Target, the flagellar protein FliT from Pectinatus: MTIETKDAILWKKFYTLTKEMHRFIKKNDVDMFFSLLQQRMDLQKMLEDIPNKTYHQTDDGRELLTKINMMNVKIKALSQSWLIRMRNRNNKVRSYDYMAGPAMGNIFNKKL

Starting binder, a 94-residue minibinder: MKDKDKDKNKEELILFEILFLVGFAQYRIQKLFNDPDGDPEKDLQKFLKEIGKYLGDLPPENKEKLRKLWRKFASAFKGVSSKILKIFDDFLED

Computed backbone of the complex, before any changes:
């Protein structure tokens, strides 16, 4: 008999939503991505309100959170690239040729 | 009628909202790892500074919408330091 804790159930749902977010950002579907992100933030609030959370301390929980973290890093980088491409298309970023730092996602993209 | 500039501003606002929320989620998840070599607050600060470079063209109305969104989500979560809250406020003042 296997009994899952409430936080384990919600973290698995969080991972499912994260996979869907990754799929829709690759399609450039901003509206669907934002809707999924809002659902995921609602889950995050529910998770953080659970008292005595234990799943993230288990081996299975650490493995799942690692998968979530790695995918969320990819989503974050894709979102930054999306903003940069949109502003470049609009010609509002001409002055970026004089910026001292590297452009996002170009030079030091180590964990993607 | 030419509403392409208004549509681009709305899309840009949504992308900033996405970036704030994705960055915030990353910050909260990283705190759960309790990695002794990690610094989730510093990583969030660095991320926000990087996206903040693109805020200068946003209308003041859209900057205020972003401030309200951030305050609403940050206040719903425990343990968000005043330093993190100030960083978002400072970005939106520029």
């Amino acid at each position: 008999m296997t009994i899952e804790t409430k936080d384990a159930i919600l973290w698995k749902k969080f991972y499912t939503l994260t996979k869907e977010m990754h799929r829709f950002i690759k399609k450039n579907d901003v509206d669907m991505f934002f809707s999924l992100l809002q659902q995921r933030m609602d889950l995050q609030k529910m998770l953080e309100d659970i008292p005595n959370k234990t799943y993230h301390q288990t081996d299975d929980g650490r493995e799942l959170l690692t998968k979530i973290n790695m995918m969320n890093v990819k989503i974050k980088a894709l979102s930054q690239s999306w903003l940069i491409r949109m502003r470049n298309r609009n010609n509002k970023v001409r002055s970026y040729d004089y910026m001292a730092g590297p452009a996002m996602g170009n030079i030091f993209n180590k964990k993607l | 009628m030419k509403d392409k500039d208004k549509d681009k501003n709305k899309e840009e606002l949504i992308l900033f909202e996405i970036l704030f929320l994705v960055g915030f989620a990353q910050y909260r998840i990283q705190k759960l790892f309790n990695d002794p070599d990690g610094d989730p607050e510093k990583d969030l600060q660095k991320f926000l500074k990087e996206i903040g470079k693109y805020l200068g063209d946003l209308p003041p109305e859209n900057k205020e919408k972003l401030r309200k969104l951030w305050r609403k989500f940050a206040s719903a979560f425990k343990g968000v330091s005043s330093k993190i809250l100030k960083i978002f406020d400072d970005f939106l003042e520029d």

The site was a helical face of FliT. Binder helix 1 ran along it, placing Leu15, Ile18, Leu19, Leu21 and Val22 against a largely nonpolar surface that included target Phe33, Phe34, Leu37, Met41, Trp82 and Leu83. Binder helix 2 lay beside target Gln80 and Arg87, while helix 3 and the adjoining loop approached target Met41, Lys45 and Glu48.

All structures and binding outcomes here were computed, and none was checked by experiment. Each round edited the best design so far, called the parent.

## Round 1: E12N

E12N was predicted to leave binding about the same. Binder Glu12, in helix 1, had packed against target Met86 and formed a salt bridge with Arg87. The shorter, neutral asparagine only grazed Met86 and Asn90, and binder Tyr54 also lost its backbone hydrogen bond to Arg87. The salt bridge appeared dispensable, perhaps because binder Asp57 paired with the same arginine. The parent was retained.

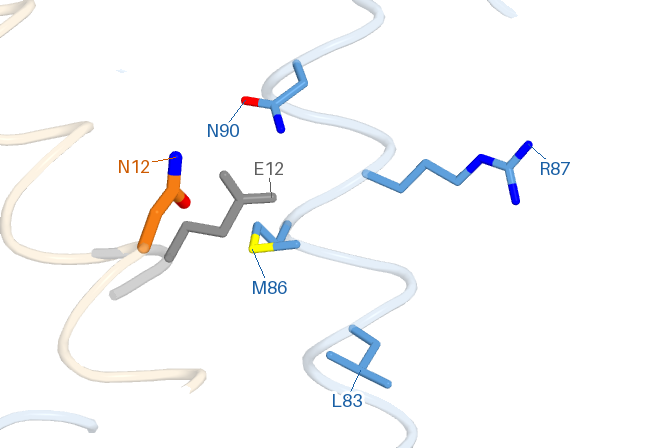
E12N beside target Met86, Arg87 and Asn90, with the old side chain in gray, the new one in orange and target residues in blue. Throughout, dashed lines are the polar contacts of just the one model drawn; the description keeps to bonds found in a majority of the models.

## Round 2: Q26L/E50L

The pair Q26L/E50L was predicted to weaken binding greatly and was discarded. Binder Gln26, in helix 1, had hydrogen-bonded to target Asn69 and Asn72. Leucine cannot make those bonds and instead rested against target Val73 and Lys76. In helix 2, Leu50 packed against target Gln80, which Glu50 had scarcely reached. Depriving the asparagines of a polar partner was the likelier cost, although the edits were not separated.

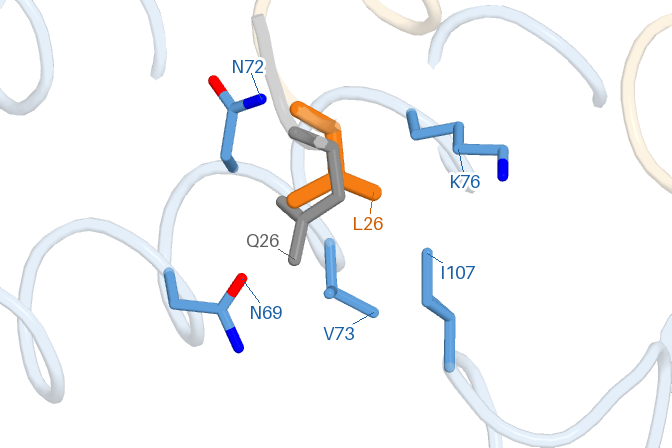
Q26L among target Asn69, Asn72, Val73 and Lys76.

## Round 3: F33T

With F33T, predicted binding hardly changed. The ring of binder Phe33, at the end of helix 1, had covered target Leu65, Thr66 and Asn69. Threonine reached only Leu65, while neighbouring binder Leu32 gained contact with target His56. Either the ring contributed little or the new contact offset its loss. The parent stayed.

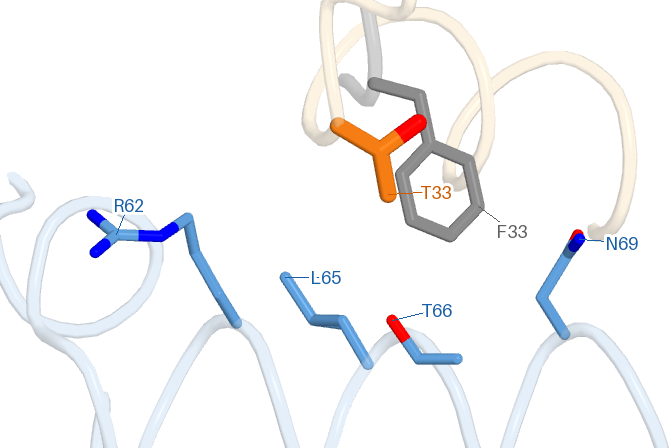
F33T near target Leu65, Thr66 and Asn69.

## Round 4: L19F/Y54V

L19F/Y54V made no appreciable difference to predicted binding. Binder Leu19 had packed against target Ser79, Gln80 and Leu83, whereas phenylalanine lay against Lys76 and Gln80. Replacing binder Tyr54 with valine gave up packing on target Ile84 and Arg87 but preserved the Leu83 contact and the backbone hydrogen bond to Arg87. The binder shifted on the target, trading contacts elsewhere, which may have accommodated the changes in size. Neither edit was kept.

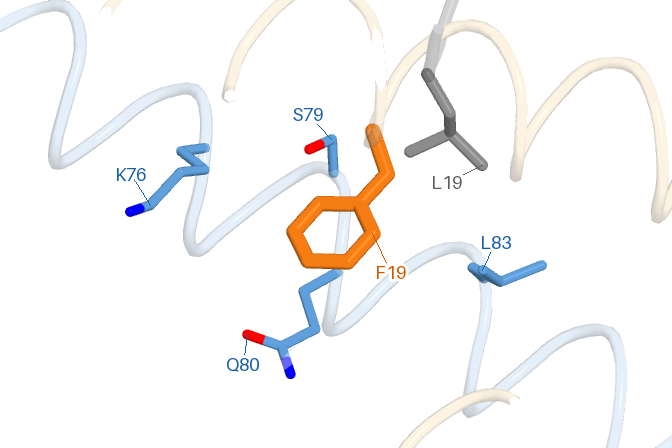
L19F beside target Lys76, Ser79, Gln80 and Leu83.

## Round 5: I18Y/F24R

The I18Y/F24R variant was predicted to bind far worse and was dropped. Binder Ile18 had sat against target Phe33, Phe34 and Leu37, and tyrosine extended that reach to Val30 and Trp82. Binder Arg24, like the phenylalanine it replaced, made only glancing contact near target Met41. Farther away, binder Phe77 lost its packing on target Gln44, Lys45 and Glu48. Either the bulkier ring or the new charge could have disturbed the fit, and the wider contact at position 18 did not compensate.

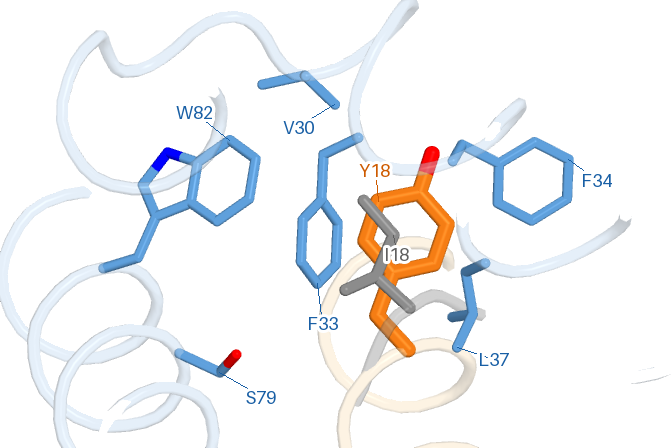
I18Y among target Val30, Phe33, Phe34, Leu37 and Trp82.

## Round 6: V22H

V22H was predicted to weaken binding. Binder Val22, midway along helix 1, had fitted against target Leu37, Ile75 and Lys76. Histidine hydrogen-bonded to target Arg40 and the backbone of Asn72 but no longer packed against Leu37. Binder Ala25 also gained a backbone hydrogen bond to target Gln44. The new bonds apparently did not repay the cost of putting a larger, polar ring where a compact hydrocarbon had been, and valine was retained.

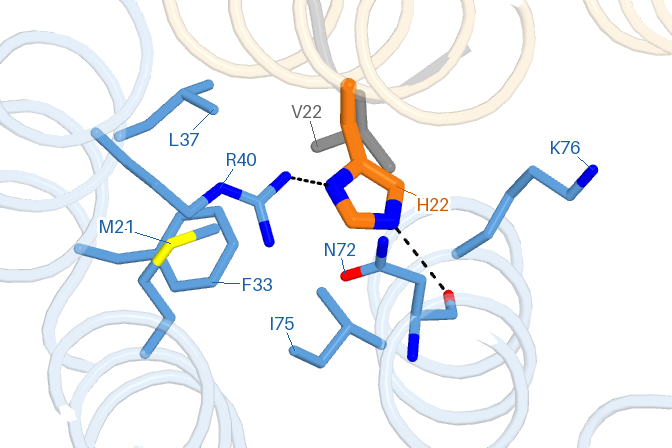
V22H among target Leu37, Arg40, Asn72, Ile75 and Lys76.

## Round 7: E17K

E17K was predicted to strengthen binding, and this variant became the parent. Position 17 of binder helix 1 packed against target Phe34 as either glutamate or lysine. Binder Ala25 gained a backbone hydrogen bond to target Gln44, but that bond had also appeared with V22H, so the contacts did not clearly explain the gain. A positive side chain may have suited the neighbouring aromatic ring better, or relieved repulsion among the binder's own acidic residues.

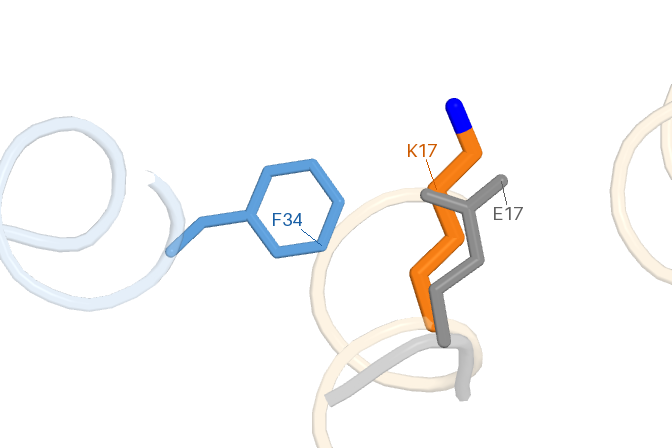
E17K next to target Phe34.

## Round 8: K8N/A76D

Predicted binding weakened with K8N/A76D, and the parent was kept. Binder Lys8, near the start of helix 1, had packed against target Asn90, which asparagine only brushed. In helix 3, Asp76 lay against target Lys45 as alanine had, without forming a salt bridge. Lost packing at position 8 or an unpaired carboxylate at position 76 could each have been responsible.

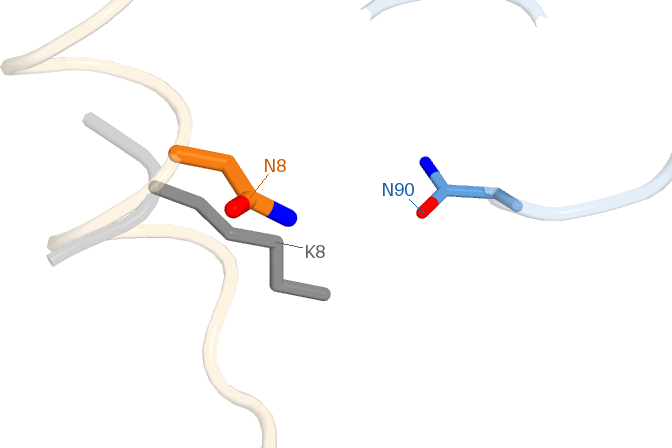
K8N beside target Asn90.

## Round 9: E50K

E50K left predicted binding essentially unchanged and was not adopted. Lysine at this helix 2 position packed against target Gln80, which glutamate had only skimmed, and binder Gln26 gained contact with target Lys76. A charge reversal with so little effect suggested a permissive position, making Q26L the more plausible cause of the loss in round 2.

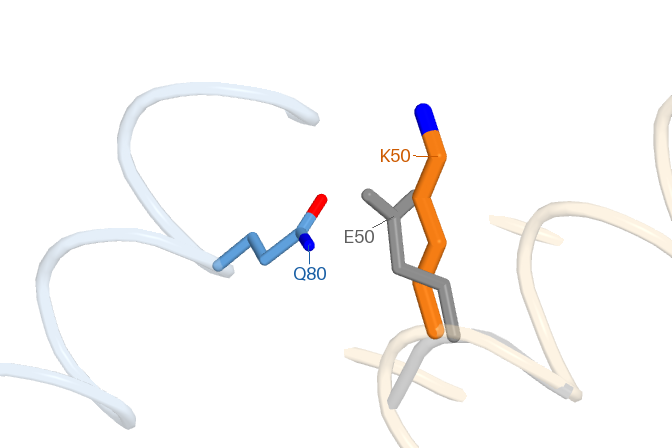
E50K next to target Gln80.

## Round 10: F33T/F77E

Together, F33T/F77E were predicted to weaken binding, and both were set aside. Binder Thr33 again touched only target Leu65. Binder Phe77, in the loop after helix 3, had packed across target Met41, Gln44, Lys45 and Glu48. Glutamate lost that packing and brought a negative charge close to Glu48, while binder Ala76 lost contact with Lys45. Because F33T alone had been neutral on the earlier parent, F77E was the probable cause.

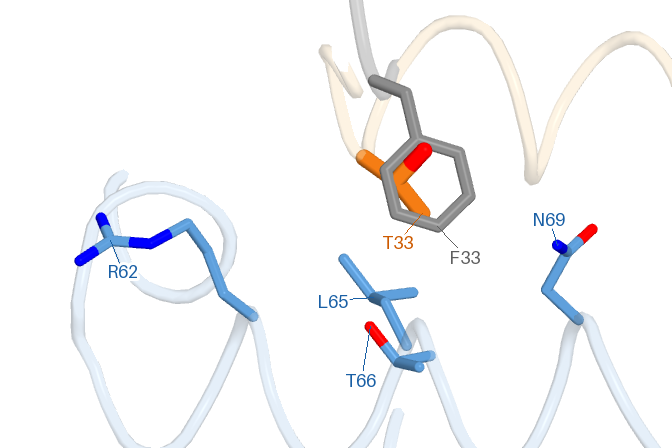
F33T near target Leu65, Thr66 and Asn69.

## Round 11: E11G/E50T

The E11G/E50T variant was predicted to bind about as well as the parent, which stayed in place. Glycine removed most of the contact that binder Glu11 had made with target Met86. Binder Thr50, like glutamate, remained at the fringe of target Gln80. Neither acidic side chain seemed essential.

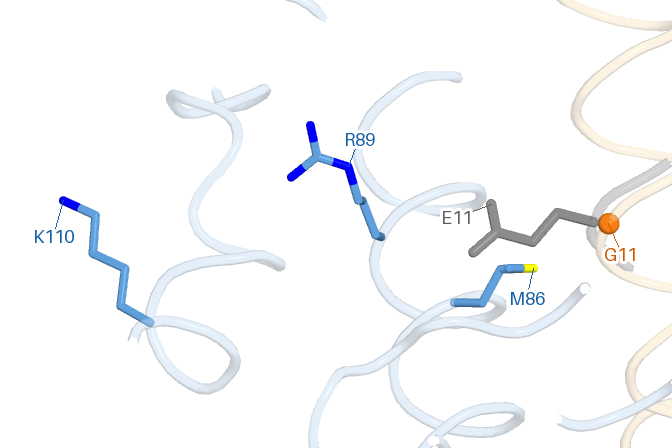
E11G near target Met86, Arg89 and Lys110.

## Round 12: V22Y/E50R

V22Y/E50R was predicted to bind worse and was not carried forward. Binder Val22 had packed against target Phe33, Leu37 and Lys76 in this parent. Tyrosine left Phe33, reached Met21 and Ile75, and hydrogen-bonded to Asn72, while binder Arg50 lay against target Gln80. The binder shifted, breaking the contacts of its Lys17, Ile18 and Leu19 with target Phe34, Leu37 and Gln80, respectively. Since position 50 had tolerated lysine and position 22 had fared poorly with histidine, an oversized ring at 22 was the likelier explanation.

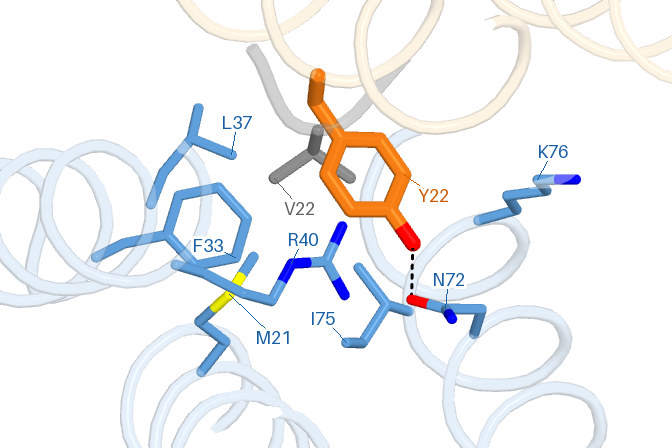
V22Y among target Met21, Phe33, Leu37, Asn72, Ile75 and Lys76.

## Round 13: I51H

I51H had little effect on predicted binding. Binder Ile51, in helix 2, had packed against target Gln80. Histidine kept that contact and added a hydrogen bond, while binder Tyr54 lost its packing on target Ile84. The small gain and loss may have cancelled, and the parent was unchanged.

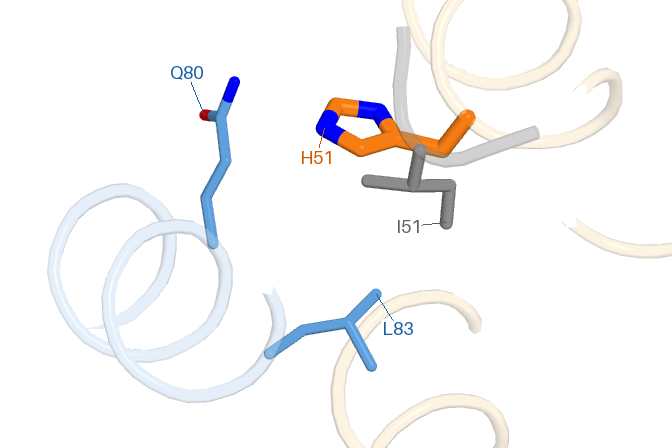
I51H beside target Gln80 and Leu83.

## Round 14: F24R/A25D

For F24R/A25D, predicted binding was much weaker, and the pair was rejected. Binder Phe24 packed against target Met41 in this parent, but arginine hardly reached it. Binder Asp25 formed a salt bridge with target Arg40 in place of alanine's backbone hydrogen bond to Gln44. Binder Ile18, Ala76 and Phe77 lost contact with target Leu37, Lys45 and Met41, respectively. Both variants containing F24R had thus fared very poorly and disturbed Phe77, suggesting that arginine unsettled this region, though it was never tested alone.

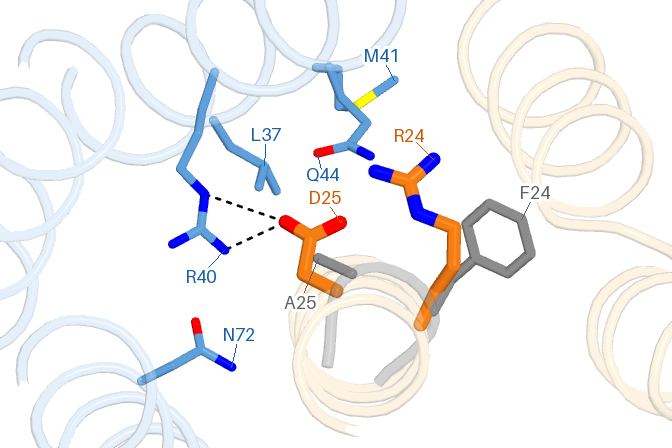
A25D and F24R near target Leu37, Arg40, Met41 and Gln44.

## Round 15: A25S/F73L

The A25S/F73L variant was predicted to bind better and became the parent. Binder Ser25 kept the backbone hydrogen bond to target Gln44, added hydrogen bonds to Arg40 and Gln44, and packed against Met41. In helix 3, binder Leu73 scarcely touched Met41, where phenylalanine had packed, and binder Phe24 lost its contact with that methionine too. A small hydroxyl plausibly satisfied the polar target residues without crowding them, but the smaller residue at 73 may also have eased the fit.

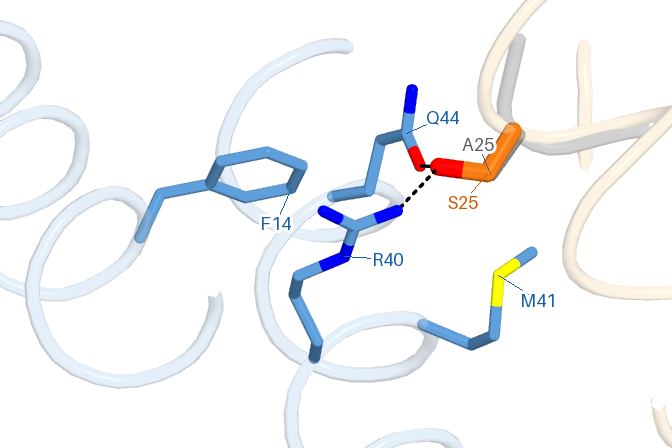
A25S among target Phe14, Arg40, Met41 and Gln44.

## Round 16: N34M/R71K

N34M/R71K was predicted to bind much like the parent and was not kept. Neither binder position 34, in the loop after helix 1, nor position 71, in helix 3, made sustained contact with the target before or after the edits. Binder Leu32 lost its packing on target His56 and Leu65, with little apparent consequence.

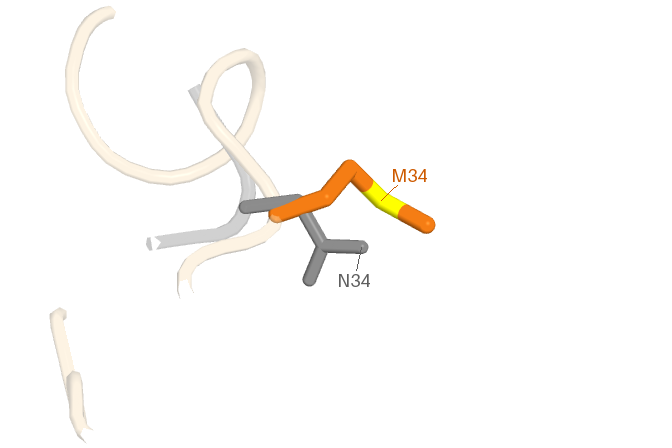
N34M, with no target residue close enough to be drawn.

## The resulting design

The best design came from round 15 and carried E17K/A25S/F73L. Its interface was modelled with confidence, and it was predicted to bind far better than the starting binder.

Final sequence: MKDKDKDKNKEELILFKILFLVGFSQYRIQKLFNDPDGDPEKDLQKFLKEIGKYLGDLPPENKEKLRKLWRKLASAFKGVSSKILKIFDDFLED

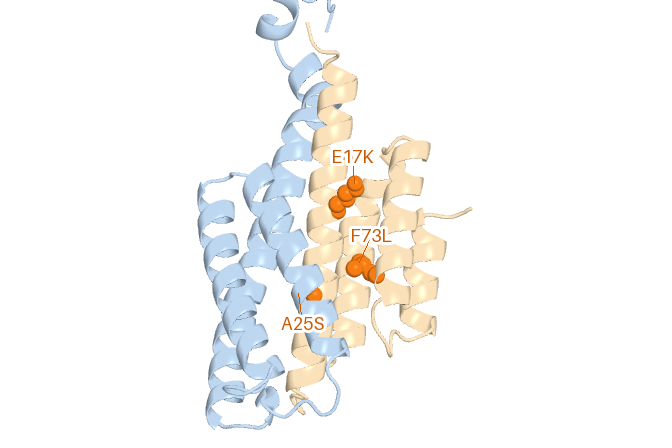
The final complex, with the target in pale blue, the binder in pale orange and the side chains that differ from the start as orange spheres.

Against FliT, the predictions favored a binder whose helix 1 laid aliphatic side chains, including Leu15, Ile18, Leu21 and Val22, along the surface formed by target Phe33, Phe34, Leu37, Met41 and Trp82. Position 22 did best as compact valine, and variants with polar rings at 18 or 22 did worse. Lysine was preferred to glutamate at binder position 17, beside target Phe34.

The polar part of the site appeared to suit neutral hydrogen-bonding partners: binder Ser25 for target Arg40 and Gln44, favored in combination with Leu73, and binder Gln26 for target Asn69 and Asn72. Binder position 77 appeared to need a broad nonpolar side chain such as phenylalanine across target Met41, Gln44, Lys45 and Glu48. Binder positions 11, 12, 33, 50 and 51 had more latitude. On the evidence of paired edits, the predictions argued against arginine at 24, leucine at 26 and acidic residues at 25, 76 or 77, and an added hydrogen bond or salt bridge did not make up for disrupted packing.